# Redesigning a nanobody against a bacterial CoA-binding domain-containing protein

The target is a bacterial CoA-binding domain-containing protein: MSKTLVVGASTNPGRYSNTAIRRLVDNNIETTAFGIRGGTVSGVQIKDNLVDFQNIDTVTLYLSPKNQKEYYQQVVDLKPKRVIFNPGTENPEFYKILENAGIAVEVSCTLVLLATGQY

The starting nanobody, numbered sequentially along its chain, is: QVQLVESGGGSVQPGGSLRLSCVVSGYTSSIFGIGWFRQVPGKGLEWVSGIFLRSGRTYYADSVKGRFTISQDNAKNTVYLQMNSLKPEDTAMYYCAAHSGQGPPDKLFEYWGKGTQVTVSS

Predicted structure:
């Protein structure tokens, strides 16, 4: 299975991004994480620089549209096959950027996809 | 508060068709996705199909792919499940459920209808 990058990762167990890391690992998905505060969740180290990641198939976003703006090009440069926009992260401006770069846009929920076997 | 009401259940012979409806009322702008689940007495809930309302992206359990189609009519706040080529093993109570994206991670579908019975038999 292809590698996932969680963008907006958090060690706070009340955050959906924290649960997403734990559920991805539980489902035997190779999981990496980016977040500005660092830390570790389920053995996944949260790194604070997007250039550190290679061979990412799926980016799953847990950043607001405002906070996404500074990462547009960096996410495109990762060349993922898809970017998942979870609830609260929807960003039509970013959809256009990704689609122009040949990257699939999915407006869905990573936790629901994992729970239903549809990730 | 969000409410879900299913309808369209009934009895049909194998090979037949039914269309289920899930009417969503209340603050529908807070709903991110709708799923259909089914339950045979004595068994657990089985996820059947879902739709993410903002993208229109649909997805299906392998057991129903190619036979069932989920769709939405936003003007009516309604999600449909078109069930074709029905088999006796599709007999179940069918529920629609809603995901807001804001609930606890361990209760992904926060709102549930009371269900509509589908019976497929000769």
């Amino acid at each position: 299975m292809s590698k996932t990058l969680v963008v907006g990762a958090s060690t706070n167990p009340g955050r959906y991004s924290n649960t997403a890391i734990r559920r991805l690992v539980d489902n035997n998905i190779e999981t990496t994480a980016f977040g500005i505060r660092g830390g570790t969740v389920s053995g996944v180290q949260i790194k604070d620089n997007l250039v550190d990641f290679q061979n990412i198939d799926t980016v799953t976003l847990y950043l607001s549209p405002k906070n996404q703006k500074e990462y547009y090009q960096q996410v495109v440069d990762l060349k993922p096959k898809r970017v998942i926009f979870n609830p609260g992260t929807e960003n039509p401006e970013f959809y256009k950027i990704l689609e122009n770069a040949g990257i699939a846009v999915e407006v869905s929920c990573t936790l629901v996809l994992l729970a239903t076997g549809q990730y | 508060q969000v409410q879900l009401v299913e309808s369209g259940g009934g009895s049909v012979q194998p090979g037949g068709s039914l269309r289920l409806s899930c009417v969503v009322s209340g603050y529908t702008s807070s709903i991110f996705g709708i799923g259909w689940f089914r339950q045979v007495p004595g068994k657990g809930l089985e996820w059947v199909s879902g739709i993410f309302l903002r993208s229109g992206r649909t997805y299906y359990a392998d057991s129903v792919k190619g036979r069932f189609t989920i769709s939405q009519d936003n003007a009516k706040n309604t999600v449909y499940l078109q069930m074709n080529s029905l088999k006796p093993e599709d007999t179940a109570m069918y529920y629609c459920a809603a995901h807001s994206g804001q609930g606890p991670p361990d209760k992904l579908f926060e709102y549930w209808g009371k269900g509509t019975q589908v019976t497929v038999s000769s």

All structures and binding effects here are computed, not measured.

## Round 1: Q102L

The binder receives Q102L in CDR3, and the predicted outcome is essentially no change. Gln102 only grazes target Tyr16, and leucine does the same, so this side chain seems to contribute little. The starting design remains the best so far.

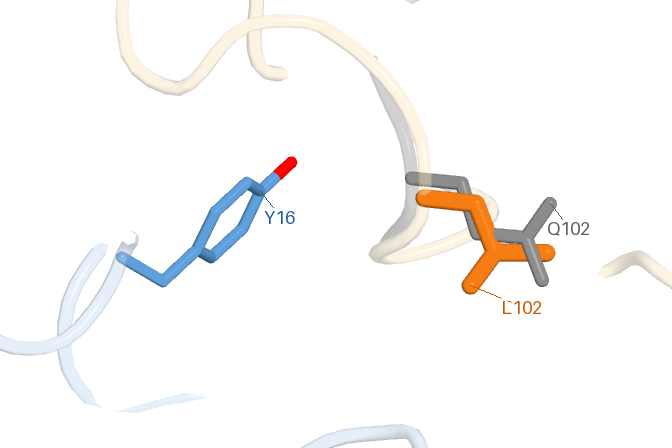
Q102L beside target Tyr16, with the old side chain in gray, the new one in orange and the target in blue. Only one of the repeated predictions is pictured each time, with dashes for its possible hydrogen bonds; only those that persist from model to model count as bonds in the text.

## Round 2: F32S

When F32S is introduced into CDR1, predicted binding stays about the same. Binder Phe32 lies against target Pro87, Val107 and Ser108, whereas serine reaches only Pro87. Binder His99 also loses contact with target Cys109. The contacts do not explain why these losses cost so little. Phe32 stays.

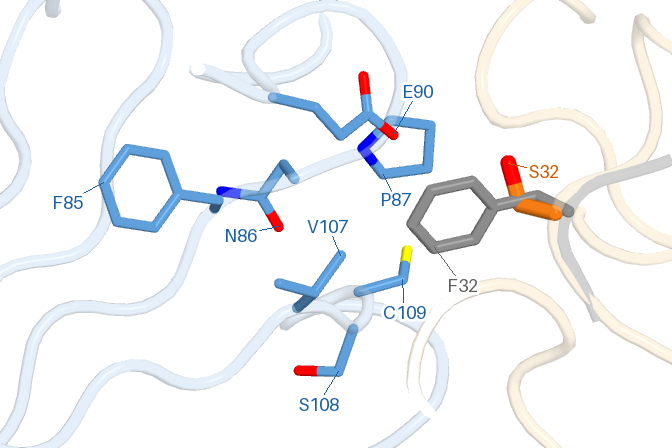
F32S with target residues including Pro87, Val107 and Ser108.

## Round 3: S55F/F109W

Should the binder carry S55F/F109W, its affinity is predicted to rise. In CDR2, Ser55 touches target Val107 and hydrogen-bonds to its backbone. Phenylalanine gives up that bond but spreads across target Tyr95, Val105 and Val107, and neighboring binder Arg54 gains contact with Val107. In CDR3, Trp109 rests on target Val112, as Phe109 did.

Burying more nonpolar surface plausibly helps, though neither change can be credited alone. Both are carried forward in the new best design so far.

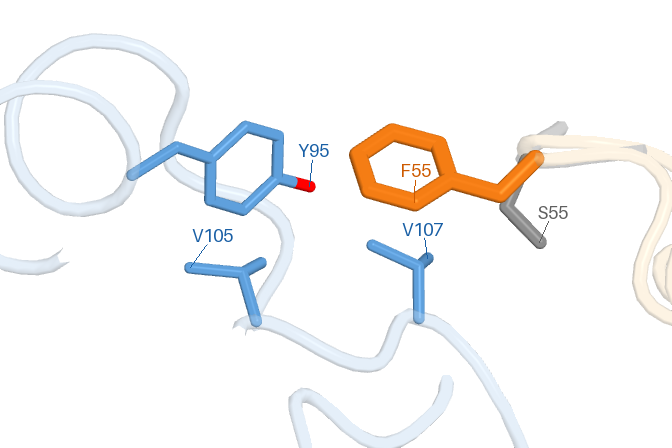
S55F with target Tyr95, Val105 and Val107.

## Round 4: R57Y/Y59D

The paired change R57Y/Y59D is made in CDR2. The outcome is a steep decline in predicted binding. Beforehand, binder Arg57 forms a salt bridge with target Glu106, despite the nearby positive charge of target Arg82, and binder Tyr59 covers target Val112, Thr116 and Gln118.

The variant cannot be placed reliably on the target, so its contacts are unknown. Removing the salt bridge could be costly, as could putting a carboxylate where a ring covers valine. Neither change is kept.

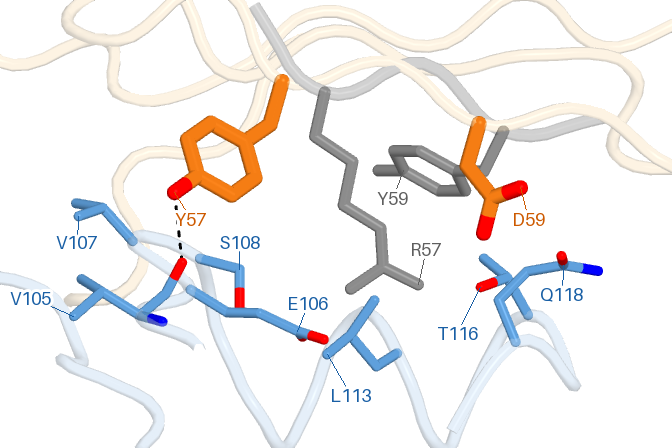
R57Y/Y59D with target residues including Glu106, Thr116 and Gln118.

## Round 5: L108P

When L108P enters the best design so far, modelled binding weakens. Leu108 in CDR3 sits against Leu111 and Val112 on a target helix, while proline only brushes Val112. A new hydrogen bond from the backbone of binder Gly101 to target Tyr16 apparently fails to repay the lost hydrophobic packing. Leu108 is retained.

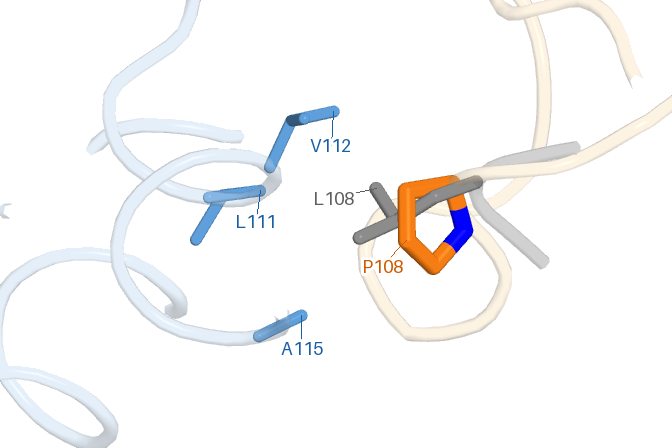
L108P with target Leu111, Val112 and Ala115.

## Round 6: G101V

Should the binder carry G101V, its computed affinity falls sharply. Gly101 in CDR3 makes marginal contact with target Tyr16 and Pro87, and valine keeps only the light touch on Pro87. So small a difference does not account for the drop. Glycine may allow a loop shape or close approach that a branched side chain hinders. Gly101 stays.

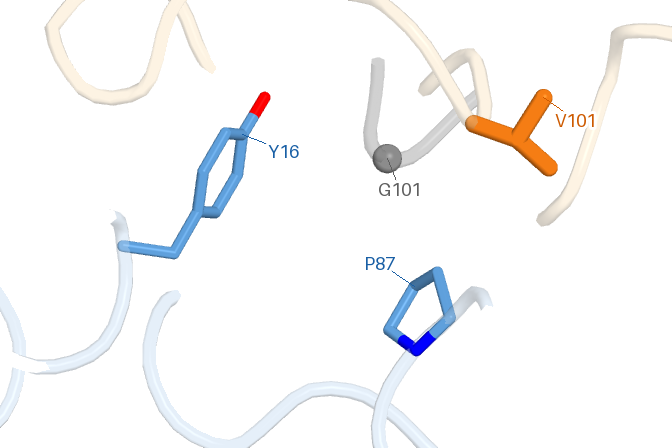
G101V with target Tyr16 and Pro87.

## Round 7: R54K

The change R54K is made in CDR2, with no appreciable effect on predicted binding. Lysine reproduces both the salt bridge that arginine makes to target Glu90 and its contact with target Val107. Each offers a positive charge on a long aliphatic stem, which probably makes them interchangeable here. Arg54 is kept.

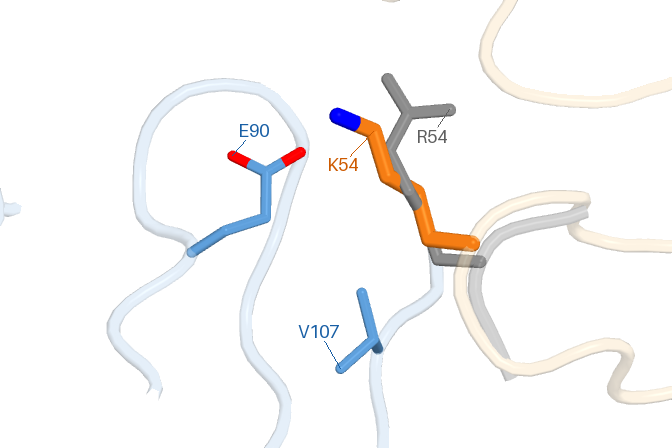
R54K with target Glu90 and Val107.

## Round 8: F55L

When F55L is introduced, predicted binding improves. Binder Phe55 spans target Tyr95, Val105 and Val107, but leucine touches only Val107. Elsewhere, binder Phe32 picks up contact with target Asn86.

The wider reach of the ring at position 55 is evidently dispensable. One reading is that leucine preserves useful hydrophobic contact while letting the neighboring loops settle more comfortably. The best design so far now carries Leu55 and Trp109.

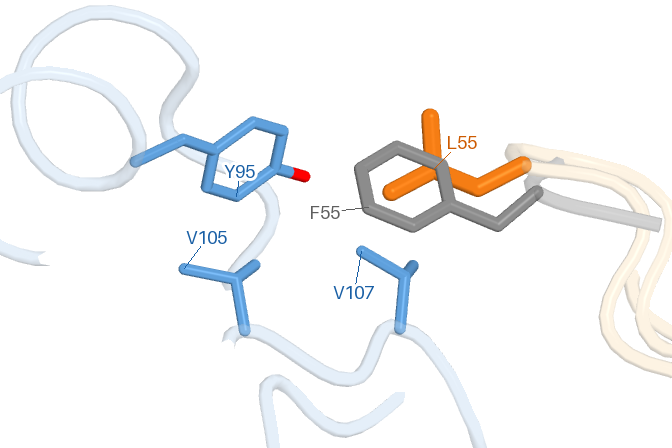
F55L with target Tyr95, Val105 and Val107.

## Round 9: F32R

With F32R in the binder, affinity is expected to fall. Phe32 now contacts target Asn86, Pro87, Val107 and Ser108. Arginine retains only Pro87 from that patch and adds a salt bridge to target Glu90, while binder Arg57 gains a hydrogen bond to the backbone of target Gln118. These polar gains may not cover the cost of drawing a charged group out of water. The change is dropped.

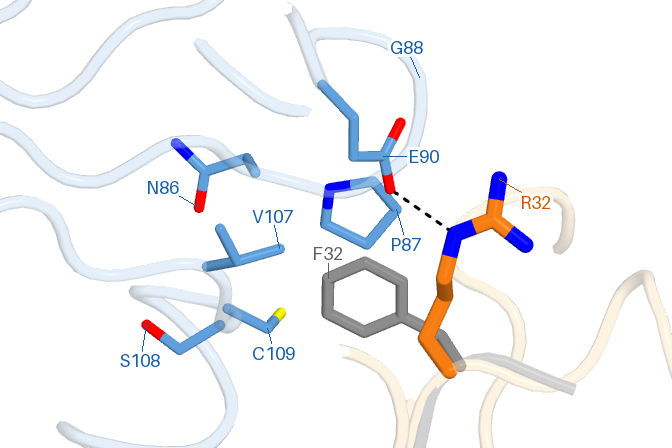
F32R with target residues including Asn86, Pro87 and Glu90.

## Round 10: G101I

The binder receives G101I, and the computed outcome is a decline. Like valine, isoleucine skims target Pro87 and loses glycine's slight contact with target Tyr16. Binder Phe32 also parts from target Asn86.

The larger isoleucine does less harm than valine did, albeit in a different background, so bulk alone is a poor explanation. Both branch next to the backbone and may restrict the loop. Gly101 is retained.

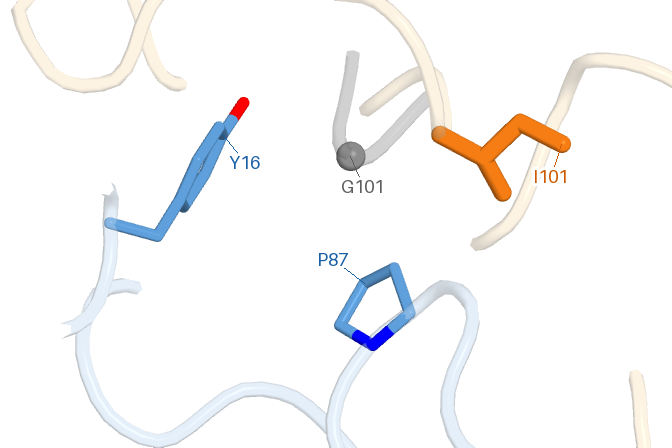
G101I with target Tyr16 and Pro87.

## Round 11: F52H/H99W

When F52H/H99W is introduced, predicted binding is greatly weakened. In the best design so far, Phe52 of CDR2 nestles against target Ser108, Cys109, Val112 and Leu113, and His99 of CDR3 shares Cys109 and Val112.

No dependable bound arrangement emerges for the variant. A more polar ring at 52 may suit this largely nonpolar patch poorly, or tryptophan at 99 may crowd it, but the effects cannot be separated. Both changes are discarded.

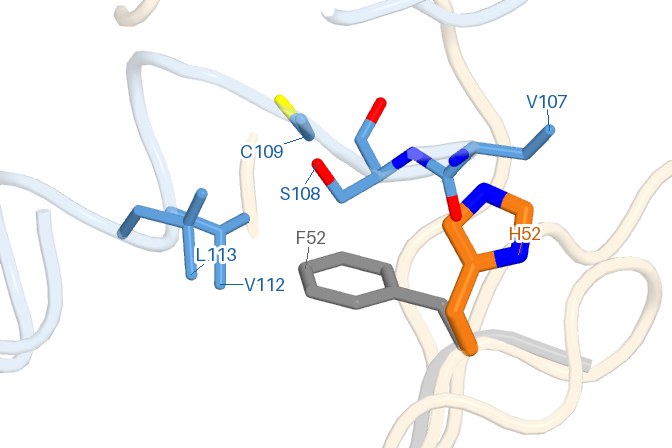
F52H laid onto the earlier design's pose, with target Val107, Ser108, Cys109, Val112 and Leu113.

## Round 12: F32M

Should the binder carry F32M, its modelled affinity falls. Methionine holds on to target Pro87 but loses Asn86, Val107 and Ser108, and the salt bridge between binder Arg54 and target Glu90 disappears. Serine also shed packing in the starting design without a clear penalty, so the disturbance at Arg54 or the altered background may contribute. Phe32 stays.

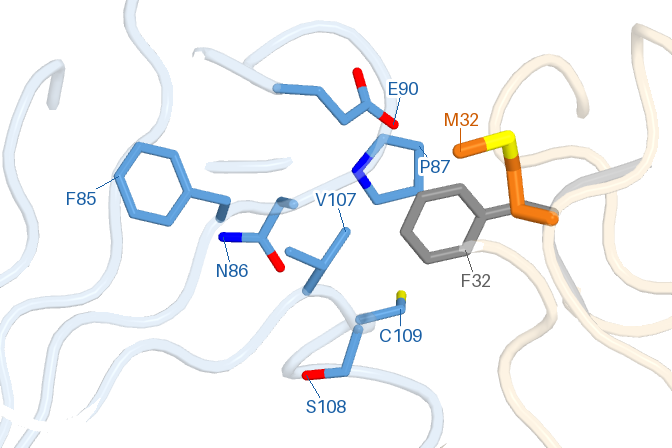
F32M with target residues including Pro87, Glu90 and Val107.

## Round 13: F32L/R54H

The binder takes F32L/R54H, and the outcome is a large predicted decline. Leu32 keeps only target Pro87 among the ring's former partners. Binder His54 still touches target Val107 but, being shorter than arginine and mostly neutral, forms no salt bridge with target Glu90. Losing the packing and the charge pair together may explain the size of the drop, though neither change is tested alone. Neither is kept.

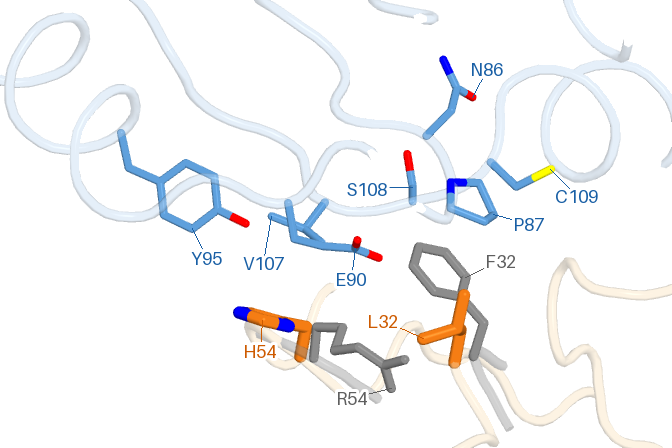
F32L/R54H with target residues including Pro87, Glu90 and Val107.

## Round 14: F32W

When F32W is introduced, computed binding is essentially unchanged. Tryptophan preserves the contacts with target Asn86, Pro87, Val107 and Ser108, extends to Glu90, and hydrogen-bonds to the Ser108 backbone. The site appears to have room for a larger ring without rewarding it, and the binder keeps Phe32.

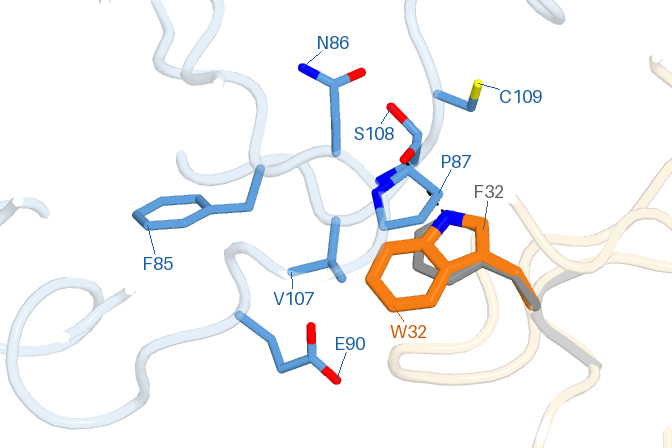
F32W with target residues including Pro87, Glu90 and Ser108.

## Round 15: F32Y

Should the binder carry F32Y, its affinity is predicted to hold steady. Tyrosine keeps target Pro87, Val107 and Ser108, trades Asn86 for Glu90, and hydrogen-bonds to the backbones of target Phe85 and Ser108. Such bonds replace ones to water, which may be why they bring no net gain. The best design so far is unchanged.

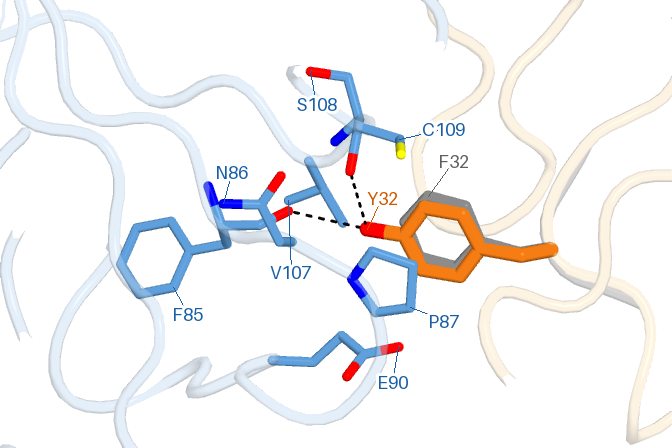
F32Y with target residues including Phe85, Pro87 and Ser108.

## Round 16: F32Y/R54I

The paired change F32Y/R54I is made, and predicted binding is again about the same. Binder Tyr32 bonds to the backbones of target Phe85 and Ser108 and lies against Pro87 and Ser108, without phenylalanine's contacts to Asn86 and Val107. Binder Ile54 touches target Glu90 and Val107 but cannot form arginine's salt bridge.

Since F32Y alone is also neutral, that bridge seems dispensable, at least with tyrosine at 32. The pair is not carried forward.

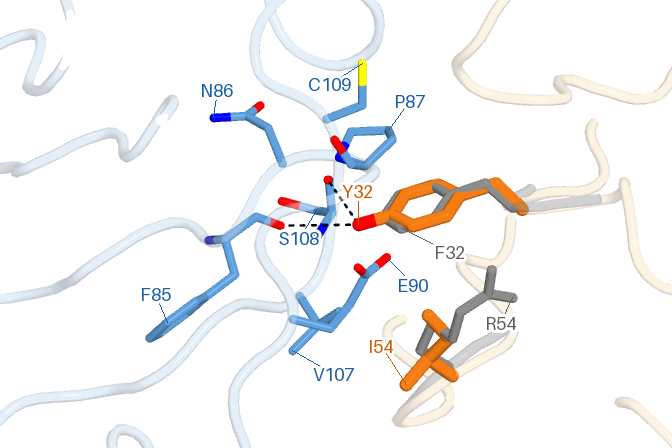
F32Y/R54I with target residues including Phe85, Glu90, Val107 and Ser108.

## The final design

The best design overall comes from round 8. It differs from the start by S55L/F109W and is predicted to bind better, with a confidently modelled interface.

Its sequence is: QVQLVESGGGSVQPGGSLRLSCVVSGYTSSIFGIGWFRQVPGKGLEWVSGIFLRLGRTYYADSVKGRFTISQDNAKNTVYLQMNSLKPEDTAMYYCAAHSGQGPPDKLWEYWGKGTQVTVSS

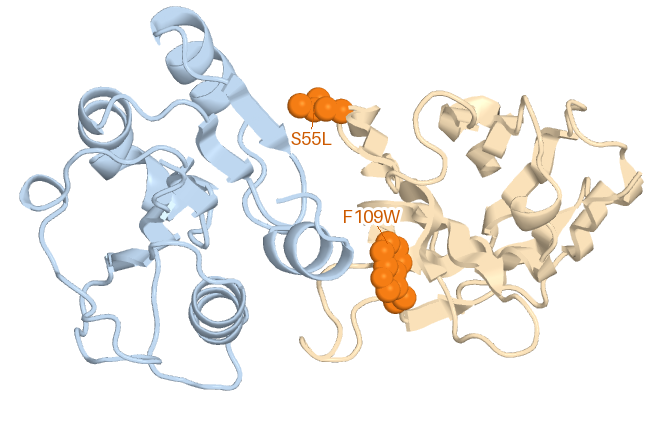
The final complex, with the target in pale blue, the binder in pale orange and the changed side chains, Leu55 and Trp109, as orange spheres.

## What this target wants from a binder

The predictions favor hydrophobic and aromatic cover around target Val112, supplied by binder Phe52, Tyr59, His99, Leu108 and Trp109. Beside target Val107, they prefer leucine to phenylalanine at binder position 55. The separate value of Trp109 is unresolved. Binder Trp47 and Tyr60 meet target Gln118, and binder Gly103 and Pro105 meet target Tyr16, although these positions are untested.

At binder position 32, phenylalanine, tyrosine and tryptophan serve about equally against target Pro87 and Ser108, and serine is tolerated in the starting design. Position 54 accepts arginine or lysine, or isoleucine alongside Tyr32. Binder Arg57 is probably worth keeping opposite target Glu106.

The predictions disfavor branched replacements for binder Gly101, proline at 108, arginine or methionine at 32, and the pairs R57Y/Y59D, F52H/H99W and F32L/R54H. Overall, they favor well-fitted nonpolar packing, and an extra hydrogen bond or salt bridge does not by itself make a better design.